Researcher: A tyrosine sits in a loop at this site on an RNA-binding S4 domain-containing protein from Thermotogales, with hydrophobic and charged residues nearby. The binder is a nanobody, numbered sequentially rather than by an antibody scheme.

Target: MRIDKFLKLSGLIKRRKVSQEMIKAKMVKRNGITLKAGSRISEGDVLEIEFYNKRLKIRVKNLDPKKPEYEVLEETRVWSDSP

Starting binder: QVQLVESGGGLVQAGGSLRLSCAASGNIRNIREMGWYRQTPGSQRELVATILITASAGAGNTNYVDSVKGRFTISGDNAKNTVYLQMSSLKPEDTAVYYCNLDQFGIGDDDDEKYWGQGTQVTVSS

Predicted starting complex, target first:
Amino acid sequence: MRIDKFLKLSGLIKRRKVSQEMIKAKMVKRNGITLKAGSRISEGDVLEIEFYNKRLKIRVKNLDPKKPEYEVLEETRVWSDSP
Amino acid sequence: QVQLVESGGGLVQAGGSLRLSCAASGNIRNIREMGWYRQTPGSQRELVATILITASAGAGNTNYVDSVKGRFTISGDNAKNTVYLQMSSLKPEDTAVYYCNLDQFGIGDDDDEKYWGQGTQVTVSS
């Protein structure tokens, strides 16, 4: 499954065009390597996604054609701890 | 968290031009959609034009309602967090309150955020 399709169908991102722009902006990595437009993912892949001040690390659970699923391994806000 | 300030409205004769501005301030995300909607009394807000603003923004990221194509141009200045609507060949049916809109996108369980300006009146006389 293409990465932009996965991000949209899994519900991580609501619009596929936003997913495509995130990939162009190098916001999605697999094992420290930035994914490109047209990159395909596999079940069991671990993805790191940075968008605004939020960092997610997820595992691809399945690639169901209607609703692929992920599990959140780690979630962090990259802002300071407290004002 | 985000404020939108429109400017540039007013009274203009048919065939004339106006340029609307919308300045965004606050916690602005780097991928967002901004645009203009318009409303006449007794009607719902109507989309006029939108632009998807990204780090690699280009002309293909714009949308227009058919009635303004070729007459209106939306553009952005990312350094100022500002979008513009250049309106040309104005018609009396373009008379409305014009609202700036910002739609910025969440990831995972974060919601998308939507903000509106207060509106600016555009009046086109015959």

How do they meet?

Modeller: The structures and binding changes discussed here are all computed, with none measured at the bench. The binder's CDR1 touches that tyrosine, target Y52, and joins CDR2 against the helix carrying target E21. CDR3 reaches hydrophobic target residues such as L12 and F51, and the basic K54 and R77. Each round alters the binder and is compared with the reference, the best design so far.

Researcher: The first replacement is D112→L in CDR3, where the aspartate has no steady partner on the target. What happens?

Modeller: The predicted effect is strongly negative, and no reliable binding pose emerges. The contacts don't explain this, so the starting design remains the reference.

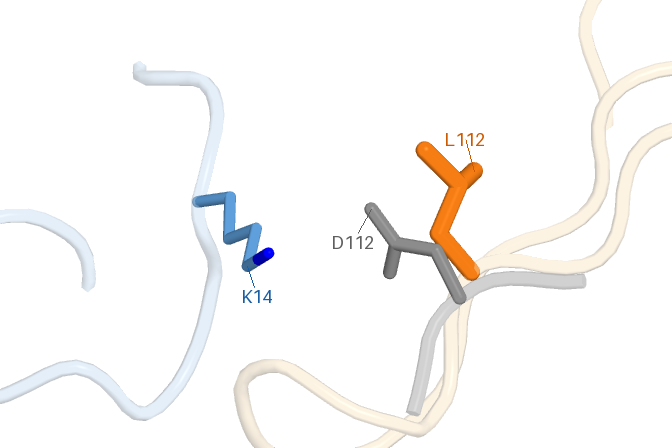
D112→L near target K14, with the old side chain gray, the new one orange and target residues blue. In every panel, a dashed line is a polar contact in that particular model; some don't hold up in repeat predictions, and the text doesn't count them.

Researcher: What about R29→S in CDR1 with S56→N in CDR2? The arginine rests on target Y52, and the serine grazes target K24.

Modeller: The pair is predicted to be helpful, and both enter the reference. S29 still meets Y52, now joined by binder N27 and Q104, while N56 hydrogen-bonds to the backbone of target K24. A smaller residue may make room around the tyrosine, and the longer amide may reach the helix better, but this round cannot divide the credit.

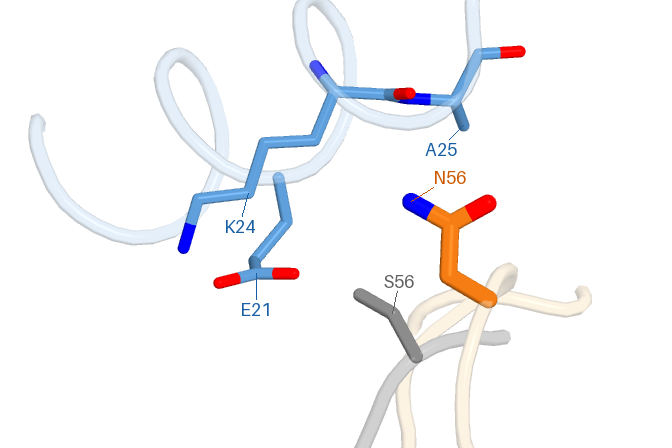
S56→N beside target E21, K24 and A25.

Researcher: Now N27→R in CDR1 and D109→H in CDR3. The asparagine lies against target Y52, and the aspartate forms a salt bridge with target K54, though close to the acidic E75.

Modeller: Together they are predicted to be very harmful and are dropped. R27 lies on target W79 instead, H109 has no lasting contact, and binder D103 loses its salt bridge to target R15. Weaker charge pairing is a plausible cause, though either replacement could be responsible.

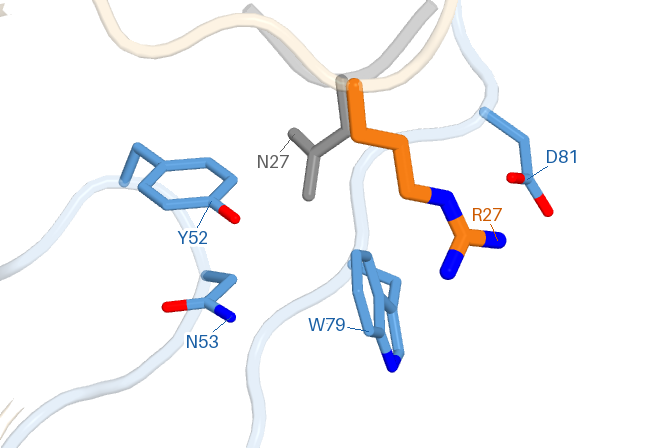
N27→R with target Y52, N53, W79 and D81.

Researcher: In CDR3, D110 forms salt bridges with target K54 and R77 and hydrogen bonds with K14 and N53. How does D110→K fare?

Modeller: It has a large negative predicted effect. The lysine sits near target K54, probably turning attraction into repulsion, and binder I107 loses its hold on that same residue. The aspartate stays.

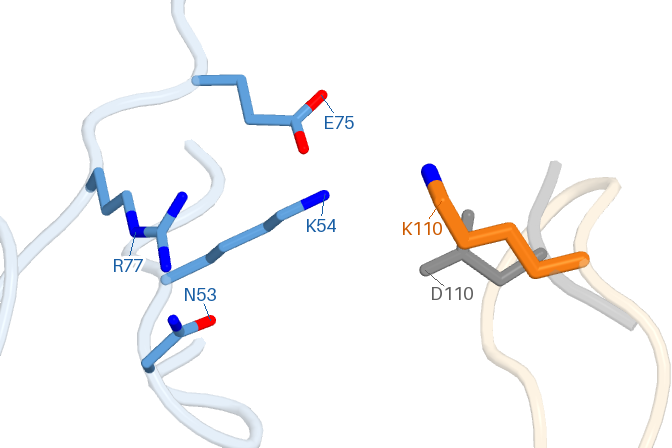
D110→K among target N53, K54, E75 and R77.

Researcher: And A55→P, where the CDR2 alanine only brushes target A25?

Modeller: The predicted effect is positive, so proline joins the reference. Its ring packs against A25, and binder Q104 gains a hydrogen bond to target Y52, although D110 loses one to target N53. Proline may both fill a small gap and steady the loop by restricting its backbone.

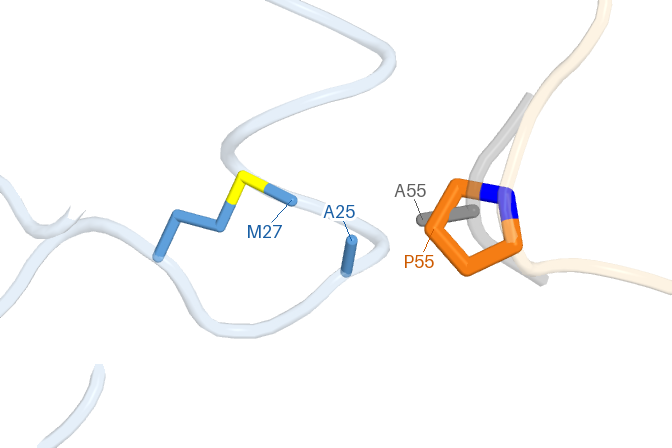
A55→P beside target A25 and M27.

Researcher: S29 sits against target Y52. What does S29→R, restoring the original residue, do?

Modeller: It is predicted to be harmful, and serine is retained. Arginine still touches Y52, but binder N27 and Q104 no longer do. The long side chain seems to crowd out its neighbours, which suggests serine contributed to the earlier paired gain.

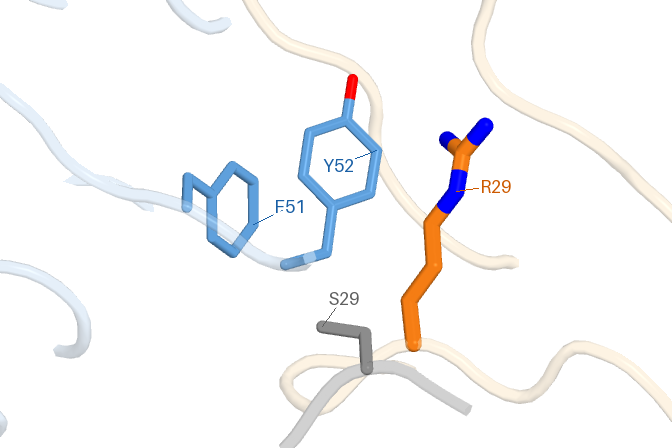
S29→R with target F51 and Y52.

Researcher: Next door, I28 makes only glancing contact with target Y52. What comes of I28→Y?

Modeller: The replacement is predicted to be harmless but brings no clear gain, so the reference stands. The new ring hardly reaches Y52 either, suggesting that this side chain lies at the margin of the interface.

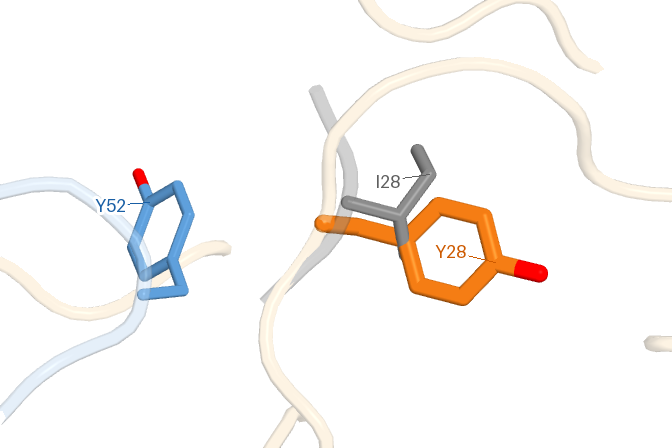
I28→Y near target Y52.

Researcher: Also in CDR1 is G26→I. The glycine just skims target S82.

Modeller: Here the predicted effect is negative, and glycine stays. Isoleucine contacts target D81, and binder N30 and R32 take over from N27 and S29 at target Y52. A branched residue probably reshapes the loop, and even a new salt bridge from R32 to D81 does not compensate.

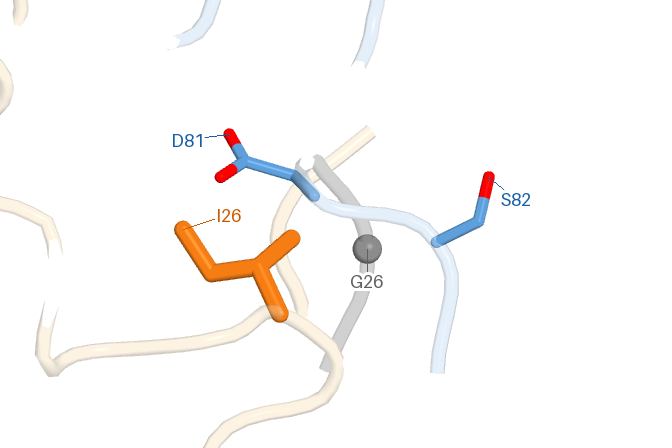
G26→I near target D81 and S82.

Researcher: What about D110→Y? The aspartate pairs with target K54 and R77 and has a backbone hydrogen bond with K14.

Modeller: Tyrosine is predicted to be very harmful and is not kept. It packs against target E75 and hydrogen-bonds to it, but both salt bridges go, as does binder I107's backbone bond with target K54. A neutral ring apparently cannot substitute for the charge.

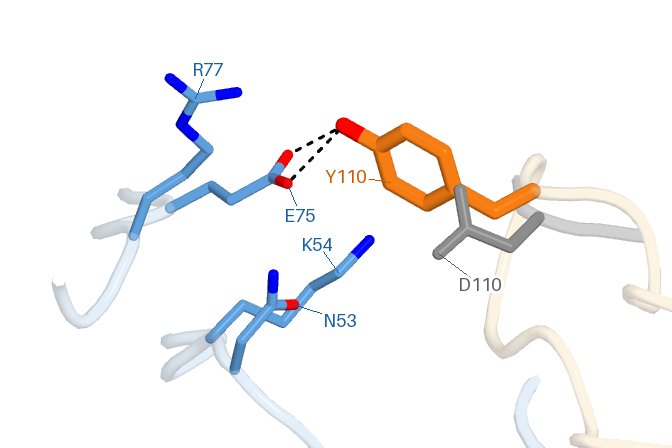
D110→Y with target N53, K54, E75 and R77.

Researcher: Take F105→R and G108→R together in CDR3. The phenylalanine lies across target R15 and V18, and the glycine bonds backbone to backbone with target L12.

Modeller: The predicted effect is heavily negative, leaving the reference unchanged. R108 keeps the backbone bond and adds a salt bridge to target E75, but R105 scarcely touches the target, and binder I107 loses contacts with target M22 and K54. Lost aromatic packing or extra positive charge near basic residues could be responsible, and the two replacements cannot be separated.

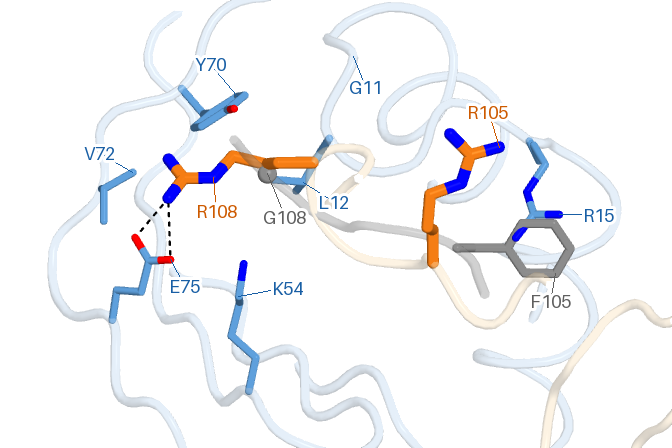
G108→R and F105→R with target G11, L12, R15, K54, Y70, V72 and E75.

Researcher: Between them, I107 touches target M22, F51 and K54, with a backbone hydrogen bond to K54. What does I107→L give?

Modeller: Leucine is predicted to be helpful and becomes part of the reference. It keeps F51 and K54, including the hydrogen bond, and trades M22 for target L12, I13, I49 and L56. The two side chains are the same size, but leucine branches farther from the backbone, which likely fits this hydrophobic pocket better.

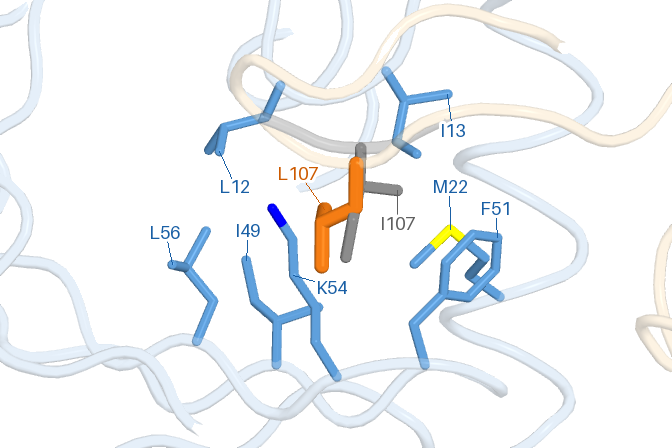
I107→L among target L12, I13, M22, I49, F51, K54 and L56.

Researcher: Suppose S29→N accompanies D110→Y. The serine touches target Y52, and the aspartate bridges target K54 and R77.

Modeller: That combination is predicted to be severely harmful, with no dependable pose, and is discarded. D110→Y was already damaging alone, so it may account for the loss, and little can be said about asparagine at 29.

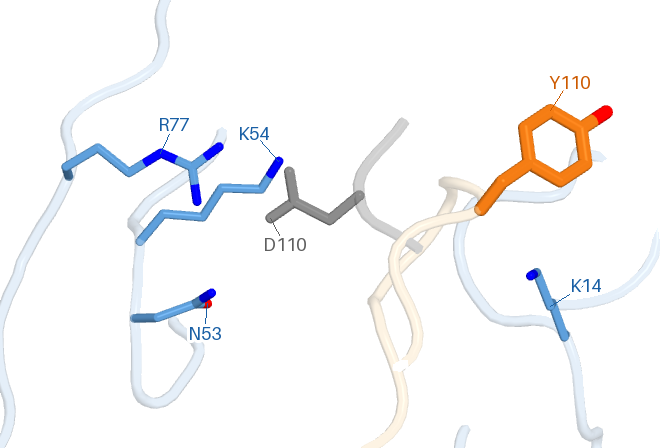
D110→Y with target K14, N53, K54 and R77, the variant overlaid on the earlier design's pose.

Researcher: E33 in CDR1 forms a salt bridge with target R15. How about E33→R?

Modeller: The predicted effect is sharply negative, so glutamate remains. There is no trustworthy pose to inspect, but the likely reason is that an attractive pair becomes two positive charges.

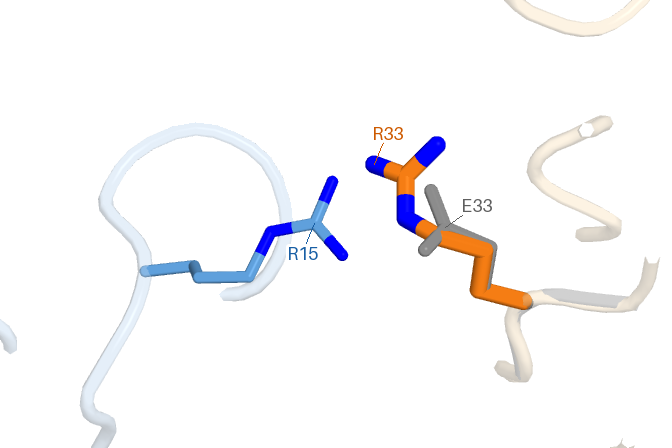
E33→R and target R15, the variant overlaid on the earlier design's pose.

Researcher: In CDR2, binder L52 leans on target K17. What follows from L52→Q?

Modeller: Glutamine is predicted to be highly harmful and is set aside. The complex has no well-defined arrangement. Lysine has a long hydrocarbon stem, which a polar amide may cover less well than leucine does.

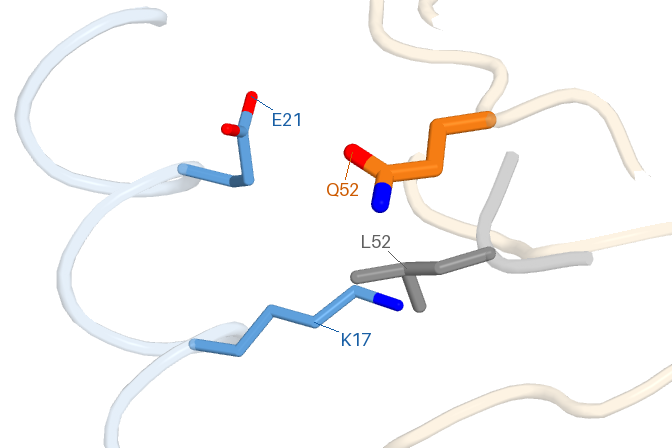
L52→Q near target K17 and E21.

Researcher: And D110→T? The aspartate still pairs with target K54 and R77, with the like-charged E75 nearby.

Modeller: This has a large negative predicted effect, and the reference holds. Threonine finds no stable partner, and binder N56 loses its hydrogen bonds to target E21 and A25. Positive, aromatic and small polar replacements all do badly here, pointing to the negative charge as what matters.

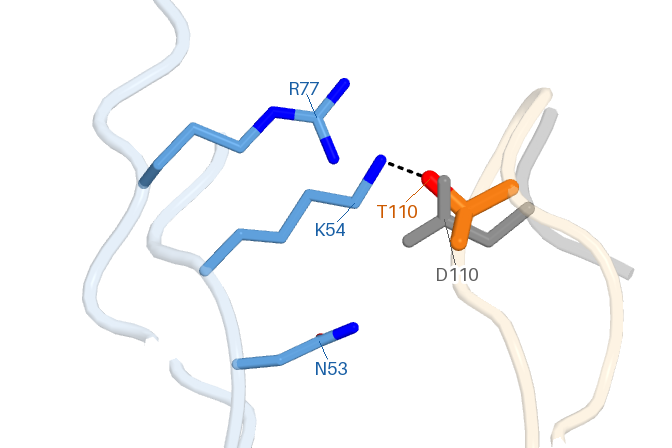
D110→T with target N53, K54 and R77.

Researcher: G106 in CDR3 lightly touches target L12, I13 and F51. What does G106→R do?

Modeller: It is predicted to be very harmful, so glycine is kept. Arginine lies against target Y52, while binder L107 loses its contact with target L12 and its backbone bond to K54. A bulky charged side chain at the pocket's rim probably unseats the neighbouring leucine.

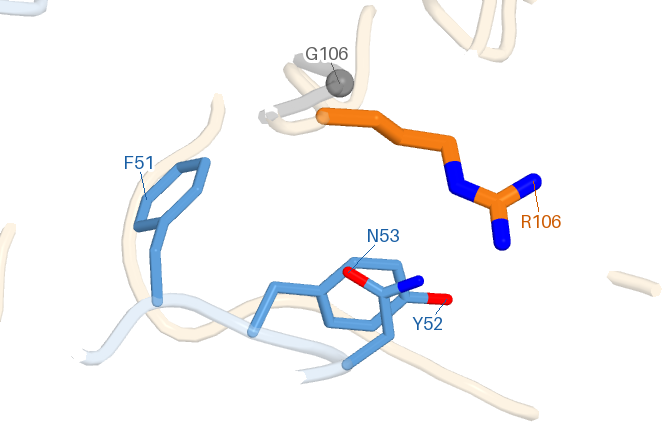
G106→R beside target F51, Y52 and N53.

Researcher: How about L52→F, at the binder leucine resting on target K17?

Modeller: The predicted effect is neutral, and the reference keeps leucine. Phenylalanine retains K17 and also reaches target V18. Set beside the glutamine result, this suggests that hydrophobic character matters here more than exact shape.

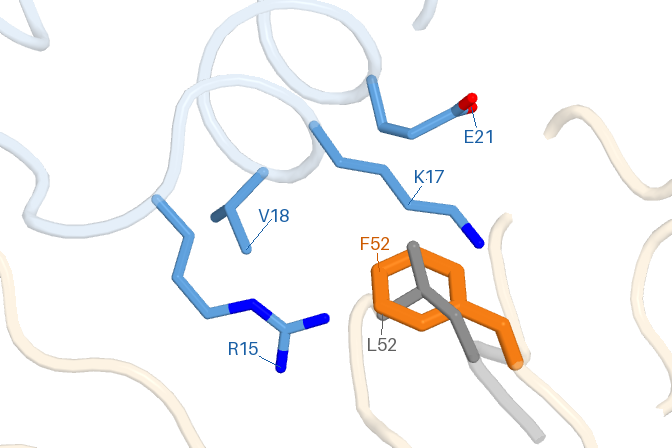
L52→F with target R15, K17, V18 and E21.

Researcher: Consider S29→R with G108→D. The serine contacts target Y52, and the glycine shares a backbone hydrogen bond with target L12.

Modeller: The predicted effect is strongly negative, no convincing pose forms, and neither is adopted. S29→R was harmful alone. Aspartate might also strain the loop or be repelled by target E75, but its share is unknown.

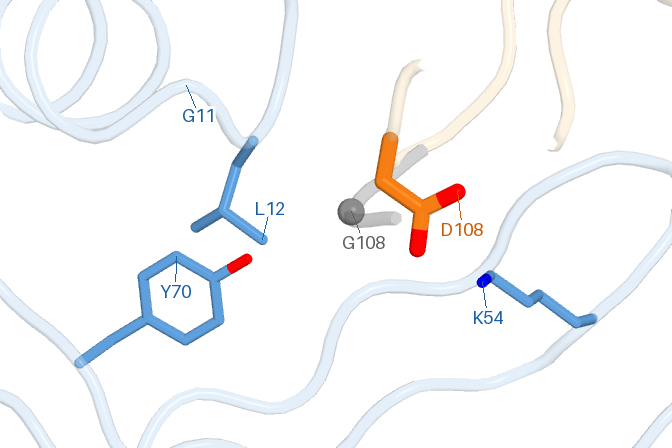
G108→D with target G11, L12, K54 and Y70, the variant overlaid on the earlier design's pose.

Researcher: Which design comes out best overall?

Modeller: The one carrying R29→S, S56→N, A55→P and I107→L. It is predicted to bind far better than the start, with a confidently modelled interface.

Final binder: QVQLVESGGGLVQAGGSLRLSCAASGNISNIREMGWYRQTPGSQRELVATILITPNAGAGNTNYVDSVKGRFTISGDNAKNTVYLQMSSLKPEDTAVYYCNLDQFGLGDDDDEKYWGQGTQVTVSS

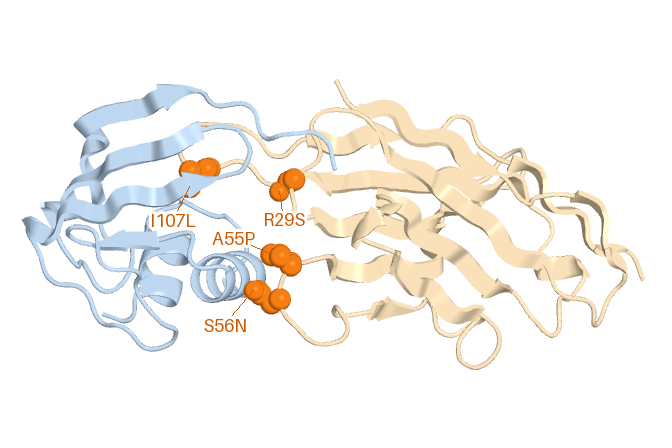
The whole final complex, with the target pale blue, the binder pale orange and side chains that differ from the start shown as orange spheres.

Researcher: So what does this target want from a binder?

Modeller: The predictions favor leucine at binder 107, seated among target L12, I13, I49, F51 and L56. They favor acids facing the target's basic residues, with binder D110 against K54 and R77 and binder E33 against R15. Binder 52 suits a hydrophobic side chain over target K17.

Around target Y52, a small serine at binder 29 appears to leave room for binder N27 and Q104. Along the target helix from E21 to A25, the favored design offers proline at 55 and a hydrogen-bonding asparagine at 56. Binder F105, G108 and D109 also make contacts worth preserving, though they are changed only in pairs.

The predictions argue against removing the charge at binder 110, reversing it at 33, glutamine at 52, arginine at 29, and bulky replacements for G26 or G106. They also disfavor leucine at 112, even though the starting aspartate there has no steady contact.